User: The target is a RamA family antibiotic efflux transcriptional regulator from Enterobacterales.

Target sequence: MNLSAKVIETISYWIDNNIHRRLRIEDVARYSGYSKWHFQRIFLHYKGESIGRYIRSRKLQLAAQDLKNTKERIVDISVKYGFDSQQSFNRLFTRSFKMSPGNYRKKKSL

Starting minibinder sequence: MSELEKLGITEEDFEEAAKIRREYVREHGKIDLPMAKIMLLRLLEIAEENGGKGKTAEQIAEVFDKRLGDNDIFSKALKEILQ

Here is the predicted structure of the unmutated complex.
């Protein structure tokens, strides 16, 4: 068994369960016991994408769920997941989901 | 030689893990099972790099539970890792 691969898989699970916090790469690396550089390198190696992209994608996916399942304001959702601004959140969300957060919320899900 | 050093874990490695635990508890309130798994996996990796073998994993988990007073959280983490 490759212990580094198991560490990365377990960290991915931990990230998914803690994504509602203001996660920074340096915090995750510190808790793992790796240096920031080494952690980012092994994460990319085993997951196939940078940890930064992984976290952002997970945050956008959870934000999409909140848009459909809650009445929270879009600005509050952006703050909840730690985006720098609502403008940044709107841009990143639109690039990923091909529509604005507001339109995504209004879209009838069938 | 200390019991940890026989397992491939220096006292410096132990102290670093203890610092990480304290920082995590300060921010999150307690060590939960996923974080205990992460810490144990890193410790097992360190032990393996220093010539330890997989059959020392139970001993490492036991020593850390004993010295950190964490009520078998590392032993529980090991059981999940081995599943």
């Amino acid at each position: 068994m490759n212990l580094s691969a198991k560490v990365i898989e377990t960290i991915s699970y931990w990230i998914d369960n803690n994504i509602h916090r203001r996660l920074r790469i340096e915090d995750v690396a510190r808790y793992s016991g790796y240096s920031k550089w080494h952690f980012q390198r092994i994460f990319l190696h085993y997951k196939g994408e940078s940890i930064g992209r992984y976290i952002r994608s997970r945050k956008l996916q959870l934000a999409a769920q909140d848009l459909k399942n809650t009445k929270e304001r879009i600005v509050d959702i952006s703050v909840k997941y730690g985006f720098d601004s609502q403008q940044s959140f709107n841009r990143l969300f639109t690039r990923s989901f091909k529509m604005s957060p507001g339109n995504y919320r209004k879209k009838k899900s069938l | 030689m200390s019991e940890l050093e026989k397992l491939g874990i220096t006292e410096e490695d132990f102290e670093e893990a203890a610092k990480i635990r304290r920082e995590y508890v300060r921010e999150h309130g307690k060590i939960d099972l996923p974080m205990a798994k992460i810490m144990l996996l890193r410790l097992l990796e360190i032990a393996e790099e220093n010539g330890g073998k997989g059959k020392t994993a139970e001993q490492i988990a036991e020593v850390f539970d004993k010295r950190l007073g964490d009520n078998d959280i590392f032993s529980k983490a090991l059981k999940e890792i081995l599943q």

Nothing here is measured: every structure and every effect on binding is a model's prediction.

The first design changes binder helix 3 with I38→F, L41→M and E45→W. What happens?

Advisor: I38 rests against target T10, I11, W14 and S32, L41 against target K6 and V7, and E45 against target L3 and Y34, with hydrogen bonds to S4 and Y34. Predicted binding is much weaker, and no reliable pose emerges. Crowding or lost hydrogen bonds could be responsible, but the changes cannot be separated.

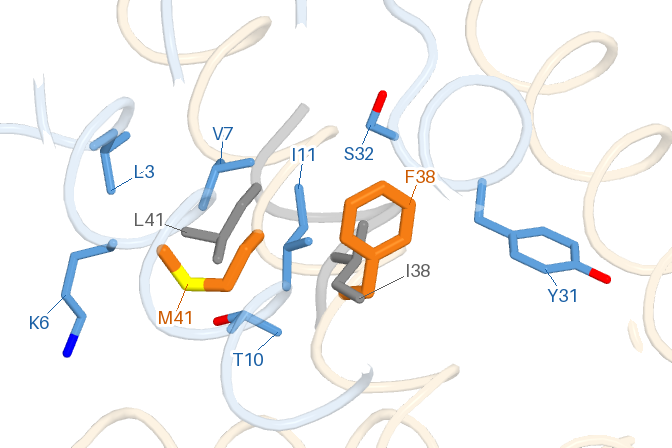
I38→F and L41→M near target K6, V7, T10 and I11, with old side chains gray, new ones orange and target residues blue. Here and below, any dashes link polar atoms that lie close in one sampled model; the description keeps to bonds found in a majority of the models.

User: What about E23→K, P34→R and L44→Y?

Advisor: E23 forms a salt bridge with target R30, P34 touches target Y13, and L44 grazes target L3. The set is predicted to impair binding severely, leaving the binder's placement uncertain. Lysine facing R30 would turn attraction into repulsion, one possible cause.

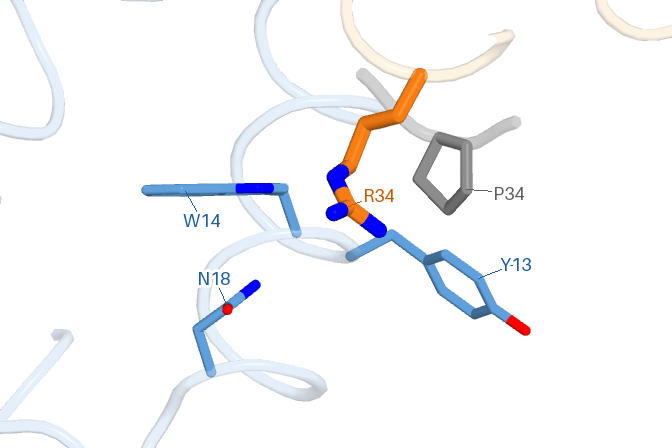
P34→R beside target Y13, W14 and N18.

User: And R42→V alone?

Advisor: R42, in helix 3, lies against Y34 in a target loop. Predicted binding is greatly reduced, with no dependable pose. Valine probably lacks the reach or polar tip this site needs.

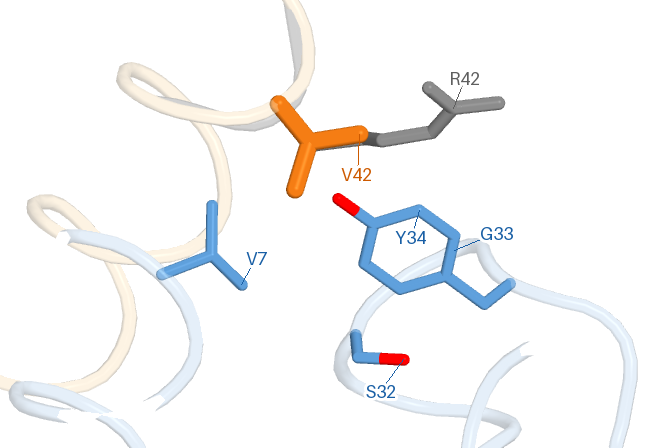
R42→V, laid onto the earlier design's pose, near target S32, G33 and Y34.

User: How do I20→T, M35→A and I81→T fare?

Advisor: I20 in helix 2 meets target Y31, M35 in helix 3 meets target W14 and Y31, and I81 in helix 5 brushes target K6. Together they give far weaker predicted binding and no settled complex. Less hydrophobic cover for the target's aromatic rings may be the cost.

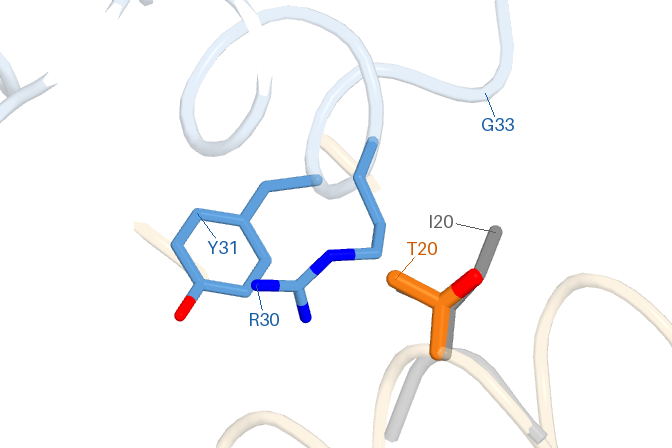
I20→T near target R30, Y31 and G33.

User: Suppose we take I20→M, I38→L and R42→W.

Advisor: I20 contacts target Y31, I38 target T10, I11, W14 and S32, and R42 target Y34. Predicted binding is sharply reduced, and the pose is unreliable. Losing the arginine might suffice, though the other changes could contribute.

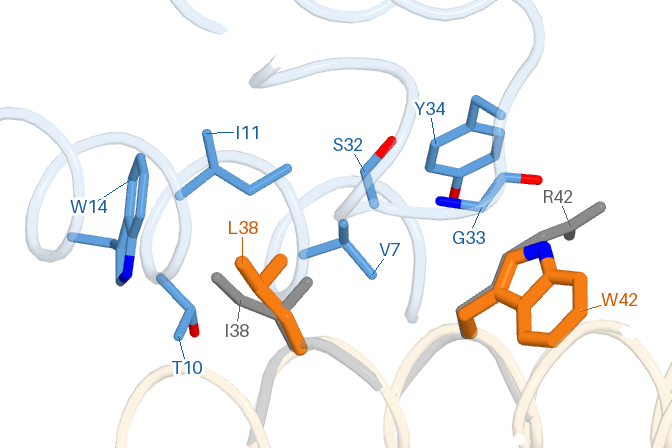
I38→L and R42→W, laid onto the earlier design's pose, near target I11, W14 and Y34.

User: What does L41→K do?

Advisor: L41 sits against K6 and V7 on the target's first helix. Lysine is predicted to impair binding greatly, and no clear placement results. A positive charge beside target K6 is a plausible reason.

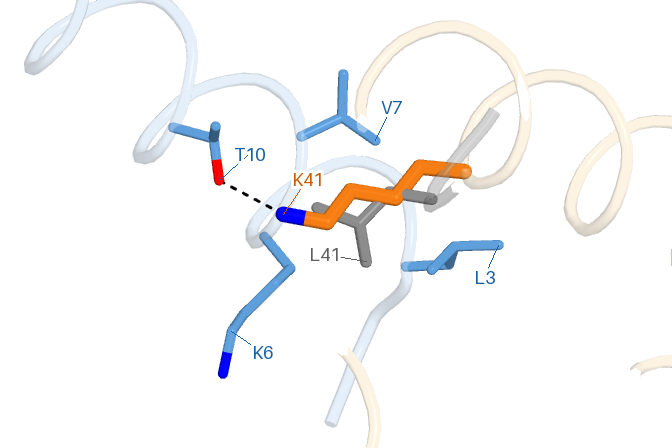
L41→K near target K6, V7 and T10.

User: And E45→S?

Advisor: E45 touches target L3 and Y34 and hydrogen-bonds to target S4 and Y34. Predicted binding is weaker, so the starting design remains the running best. Serine keeps only the L3 contact, apparently too short to reach the polar partners. Elsewhere, binder I81 gains target M1 and binder H28 loses target Y31.

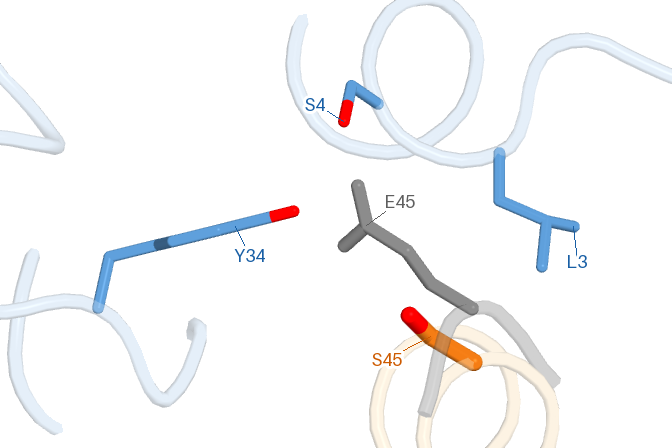
E45→S near target L3, S4 and Y34.

User: How about I38→V?

Advisor: I38 nestles among target T10, I11, W14 and S32. Predicted binding is improved, and this becomes the running best. Valine keeps T10, I11 and S32 but leaves W14. Binder I20 now reaches target R30, and binder E45 trades its hydrogen bond to target S4 for simple packing. Removing a methyl group may let the helices settle more comfortably, though the contacts alone do not explain the gain.

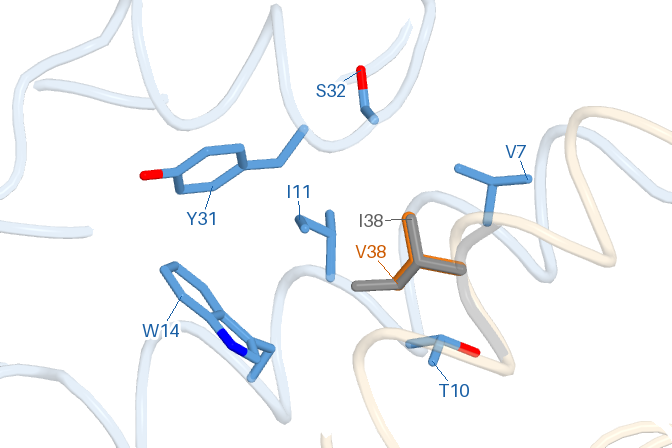
I38→V among target T10, I11, W14 and S32.

User: With V38 carried forward, what about M35→Q, E62→K and D72→S?

Advisor: M35 lies against target W14 and Y31, while E62 in helix 4 and D72 in a loop have no lasting target contact. Predicted binding is far weaker, without a trustworthy pose. A polar amide may suit those rings poorly, but the other changes could also disturb the binder's fold or charge balance.

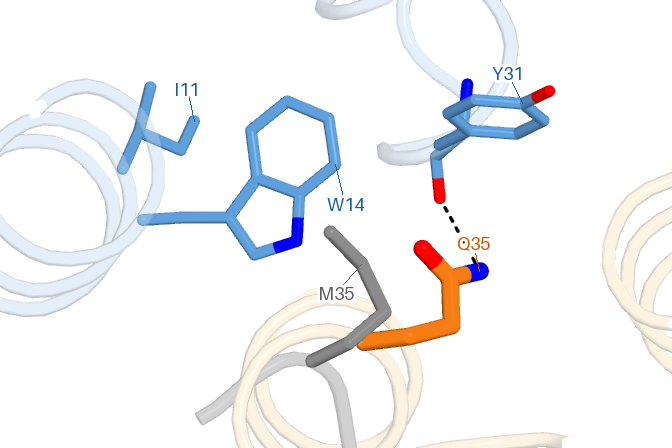
M35→Q near target I11, W14 and Y31.

User: What comes of H28→W, R42→L and E45→I?

Advisor: H28, in helix 2, touches target W14, R21 and Y31 and hydrogen-bonds to R21. R42 now meets target G33 and Y34. E45 meets target L3, S4 and Y34, hydrogen-bonding to Y34. The combination is predicted to impair binding heavily, and the arrangement is unresolved. Positions 42 and 45 are suspects, since each has already suffered from a single change.

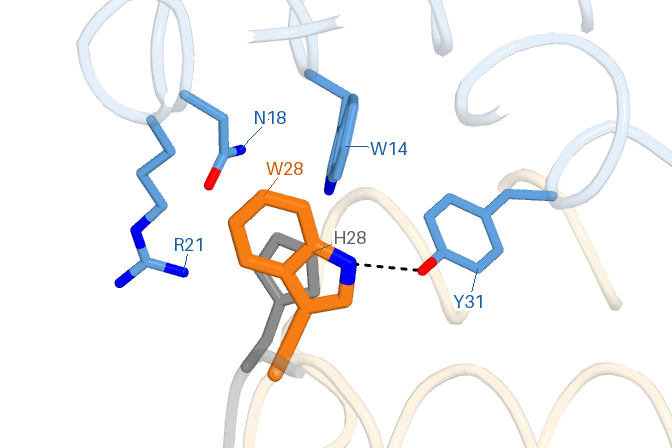
H28→W near target W14, N18, R21 and Y31.

User: And Y24→W, R42→E and E45→L?

Advisor: Y24, in helix 2, contacts target W14 and Y31 and hydrogen-bonds to W14, while R42 and E45 both lean on target Y34. Predicted binding is much reduced, with no credible pose. Removing the tyrosine hydroxyl, reversing the charge at 42 or losing the carboxylate at 45 could each matter.

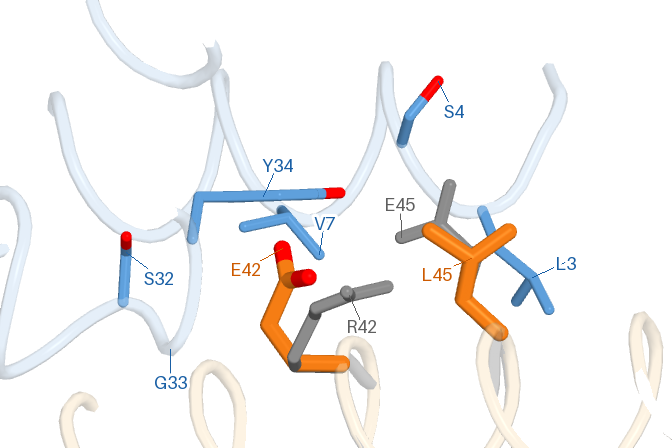
R42→E and E45→L, laid onto the earlier design's pose, near target L3, S4, G33 and Y34.

User: What about H28→W, P34→I and K79→R?

Advisor: H28 touches target W14, R21 and Y31, with its hydrogen bond to R21. P34 now touches target Y13 and W14, and K79 has no steady partner on the target. Predicted binding is stronger, making this the running best.

W28 spreads across target W14, N18, R21, L23 and Y31, and hydrogen-bonds to Y31 instead of R21. I34 adds target N17, while R79 stays out of the interface. Binder V38 loses target S32, and binder K19 comes near the like-charged target R30. Broader packing around W14 likely helps, though no single change can take the credit. The earlier setback with W28 now seems more likely to stem from its companion changes.

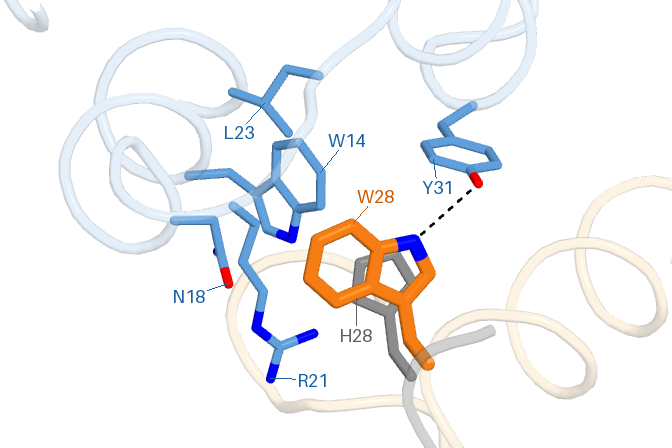
H28→W among target W14, N18, R21, L23 and Y31.

User: Keeping those changes, how do Y24→G, K37→Q and L41→R fare?

Advisor: Y24 rests on target W14 and Y31 and hydrogen-bonds to W14, K37 skims target T10, and L41 meets target K6 and V7. Predicted binding is much weaker, and the binder finds no definite position. Glycine removes a ring and can destabilize a helix, while arginine again puts positive charge near K6. Either could be responsible.

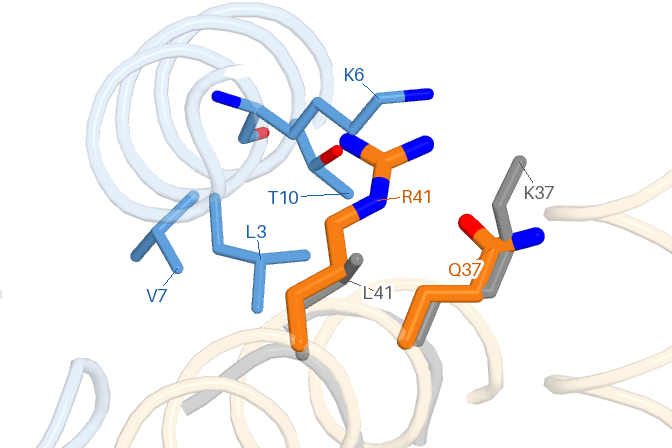
L41→R and K37→Q, laid onto the earlier design's pose, near target K6, V7 and T10.

User: And I20→D, W28→D and R42→Q?

Advisor: I20 contacts target R30 and Y31, and W28 covers the patch around target W14 and Y31. R42 lies along target G33 and Y34, now hydrogen-bonding to the G33 backbone. These changes are predicted to impair binding severely, with no convincing pose. Aspartates are probably poor substitutes against aromatic rings, and the arginine is lost too.

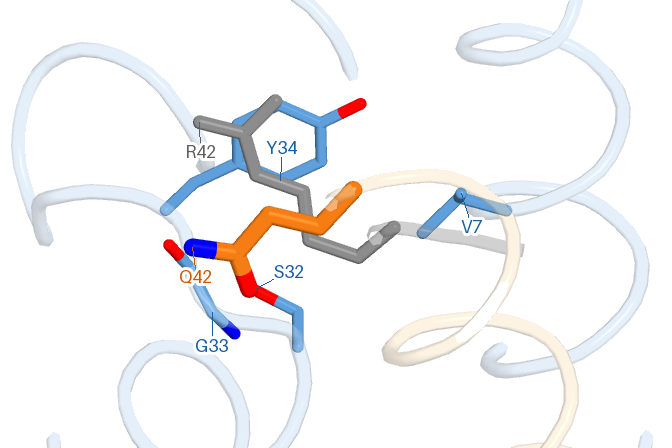
R42→Q, laid onto the earlier design's pose, near target S32, G33 and Y34.

User: What does R42→L do by itself?

Advisor: R42 touches target G33 and Y34 and hydrogen-bonds to the G33 backbone. Predicted binding is far weaker. Leucine does touch target V7, S32 and Y34, but cannot make that bond. Binder E45 regains its hydrogen bond to target S4, yet binder E16 loses a salt bridge with target R30, and binder K19 and I20 also part from R30. Arginine's long, hydrogen-bonding side chain may help hold the whole binder in register.

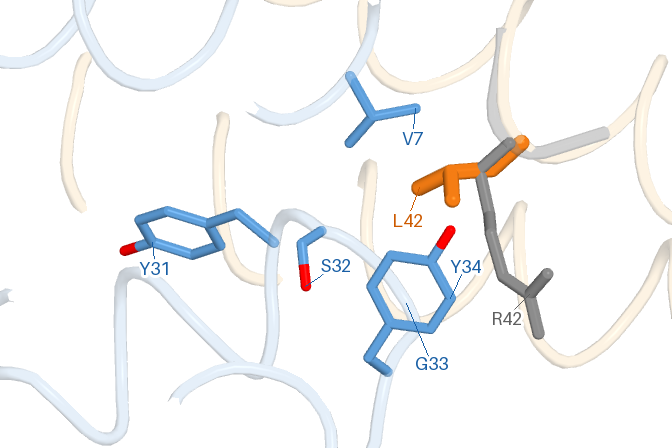
R42→L near target V7, S32, G33 and Y34.

User: How about L41→T?

Advisor: L41 contacts target K6 and V7. Predicted binding is essentially unchanged, so the running best stands. Threonine keeps both contacts and adds target L3, suggesting that a large hydrophobic side chain is unnecessary here.

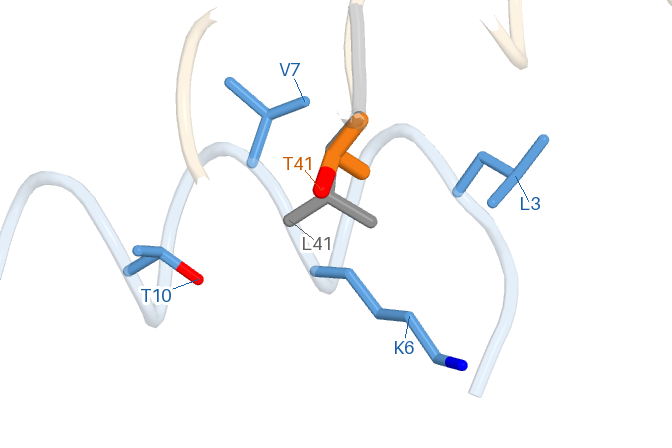
L41→T near target L3, K6 and V7.

User: And L41→F?

Advisor: This replaces the same leucine against target K6 and V7. Predicted binding stays about level, and the change is not kept. Phenylalanine holds the same partners, while binder L44 picks up target L3. The site seems to have room for a ring without rewarding it.

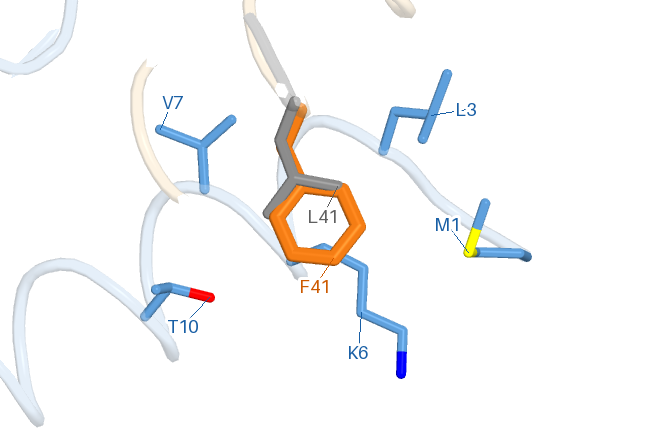
L41→F near target L3, K6, V7 and T10.

User: What about I34→L, L41→E and E48→F?

Advisor: I34 touches target Y13, W14 and N17, L41 target K6 and V7, and E48 target L3. Predicted binding is about the same, leaving the running best in place. L34 and F48 keep their predecessors' partners. E41 retains K6, loses V7 and hydrogen-bonds to target T10. Effects could cancel, but tolerance of glutamate fits the idea that lysine's problem was its positive charge, although lysine was tried in an earlier background.

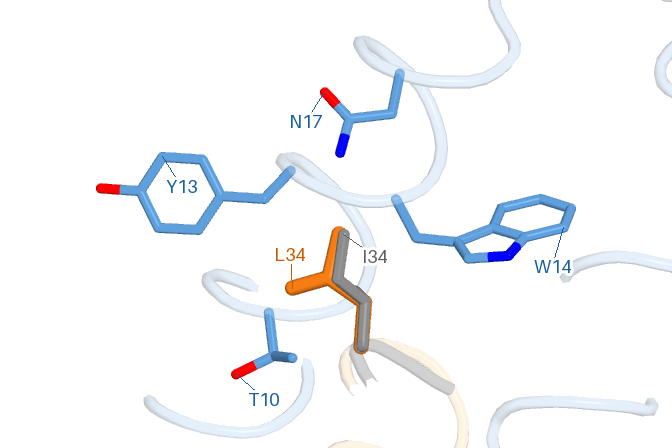
I34→L near target Y13, W14 and N17.

User: Which design is best overall, and what does this target want?

Advisor: The best carries H28→W, P34→I, I38→V and K79→R. Its predicted binding is far stronger than the starting design's, and its modelled interface is confident.

Its sequence is: MSELEKLGITEEDFEEAAKIRREYVREWGKIDLIMAKVMLLRLLEIAEENGGKGKTAEQIAEVFDKRLGDNDIFSKALREILQ

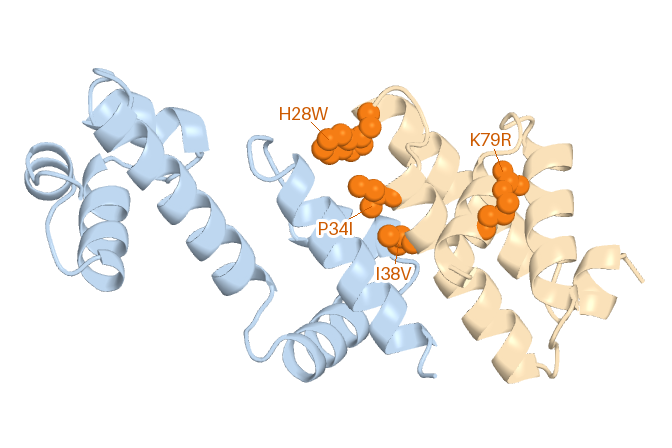
The whole final complex, with the target pale blue, the binder pale orange and side chains that differ from the start as orange spheres.

The predictions favor aromatic and hydrophobic cover around target W14 and Y31, supplied by binder I20, Y24, W28, I34 and M35, with hydrogen bonds from Y24 and W28. Binder E16 and E23 complement target R30. Support for these positions comes from contacts and combined changes, so their individual weights are uncertain.

Single changes give clearer guidance. The predictions favor compact valine at binder position 38 against target T10 and I11, arginine at 42 against target G33 and Y34, and glutamate at 45 reaching target Y34. Position 41 accepts varied sizes, and 34 and 48 appear to allow some latitude.

They argue against replacing R42, shortening E45 to serine or placing positive charge at 41 beside target K6. More tentatively, they disfavor extra bulk at 38, positive charge at 23, and small or polar replacements for the residues covering target W14 and Y31.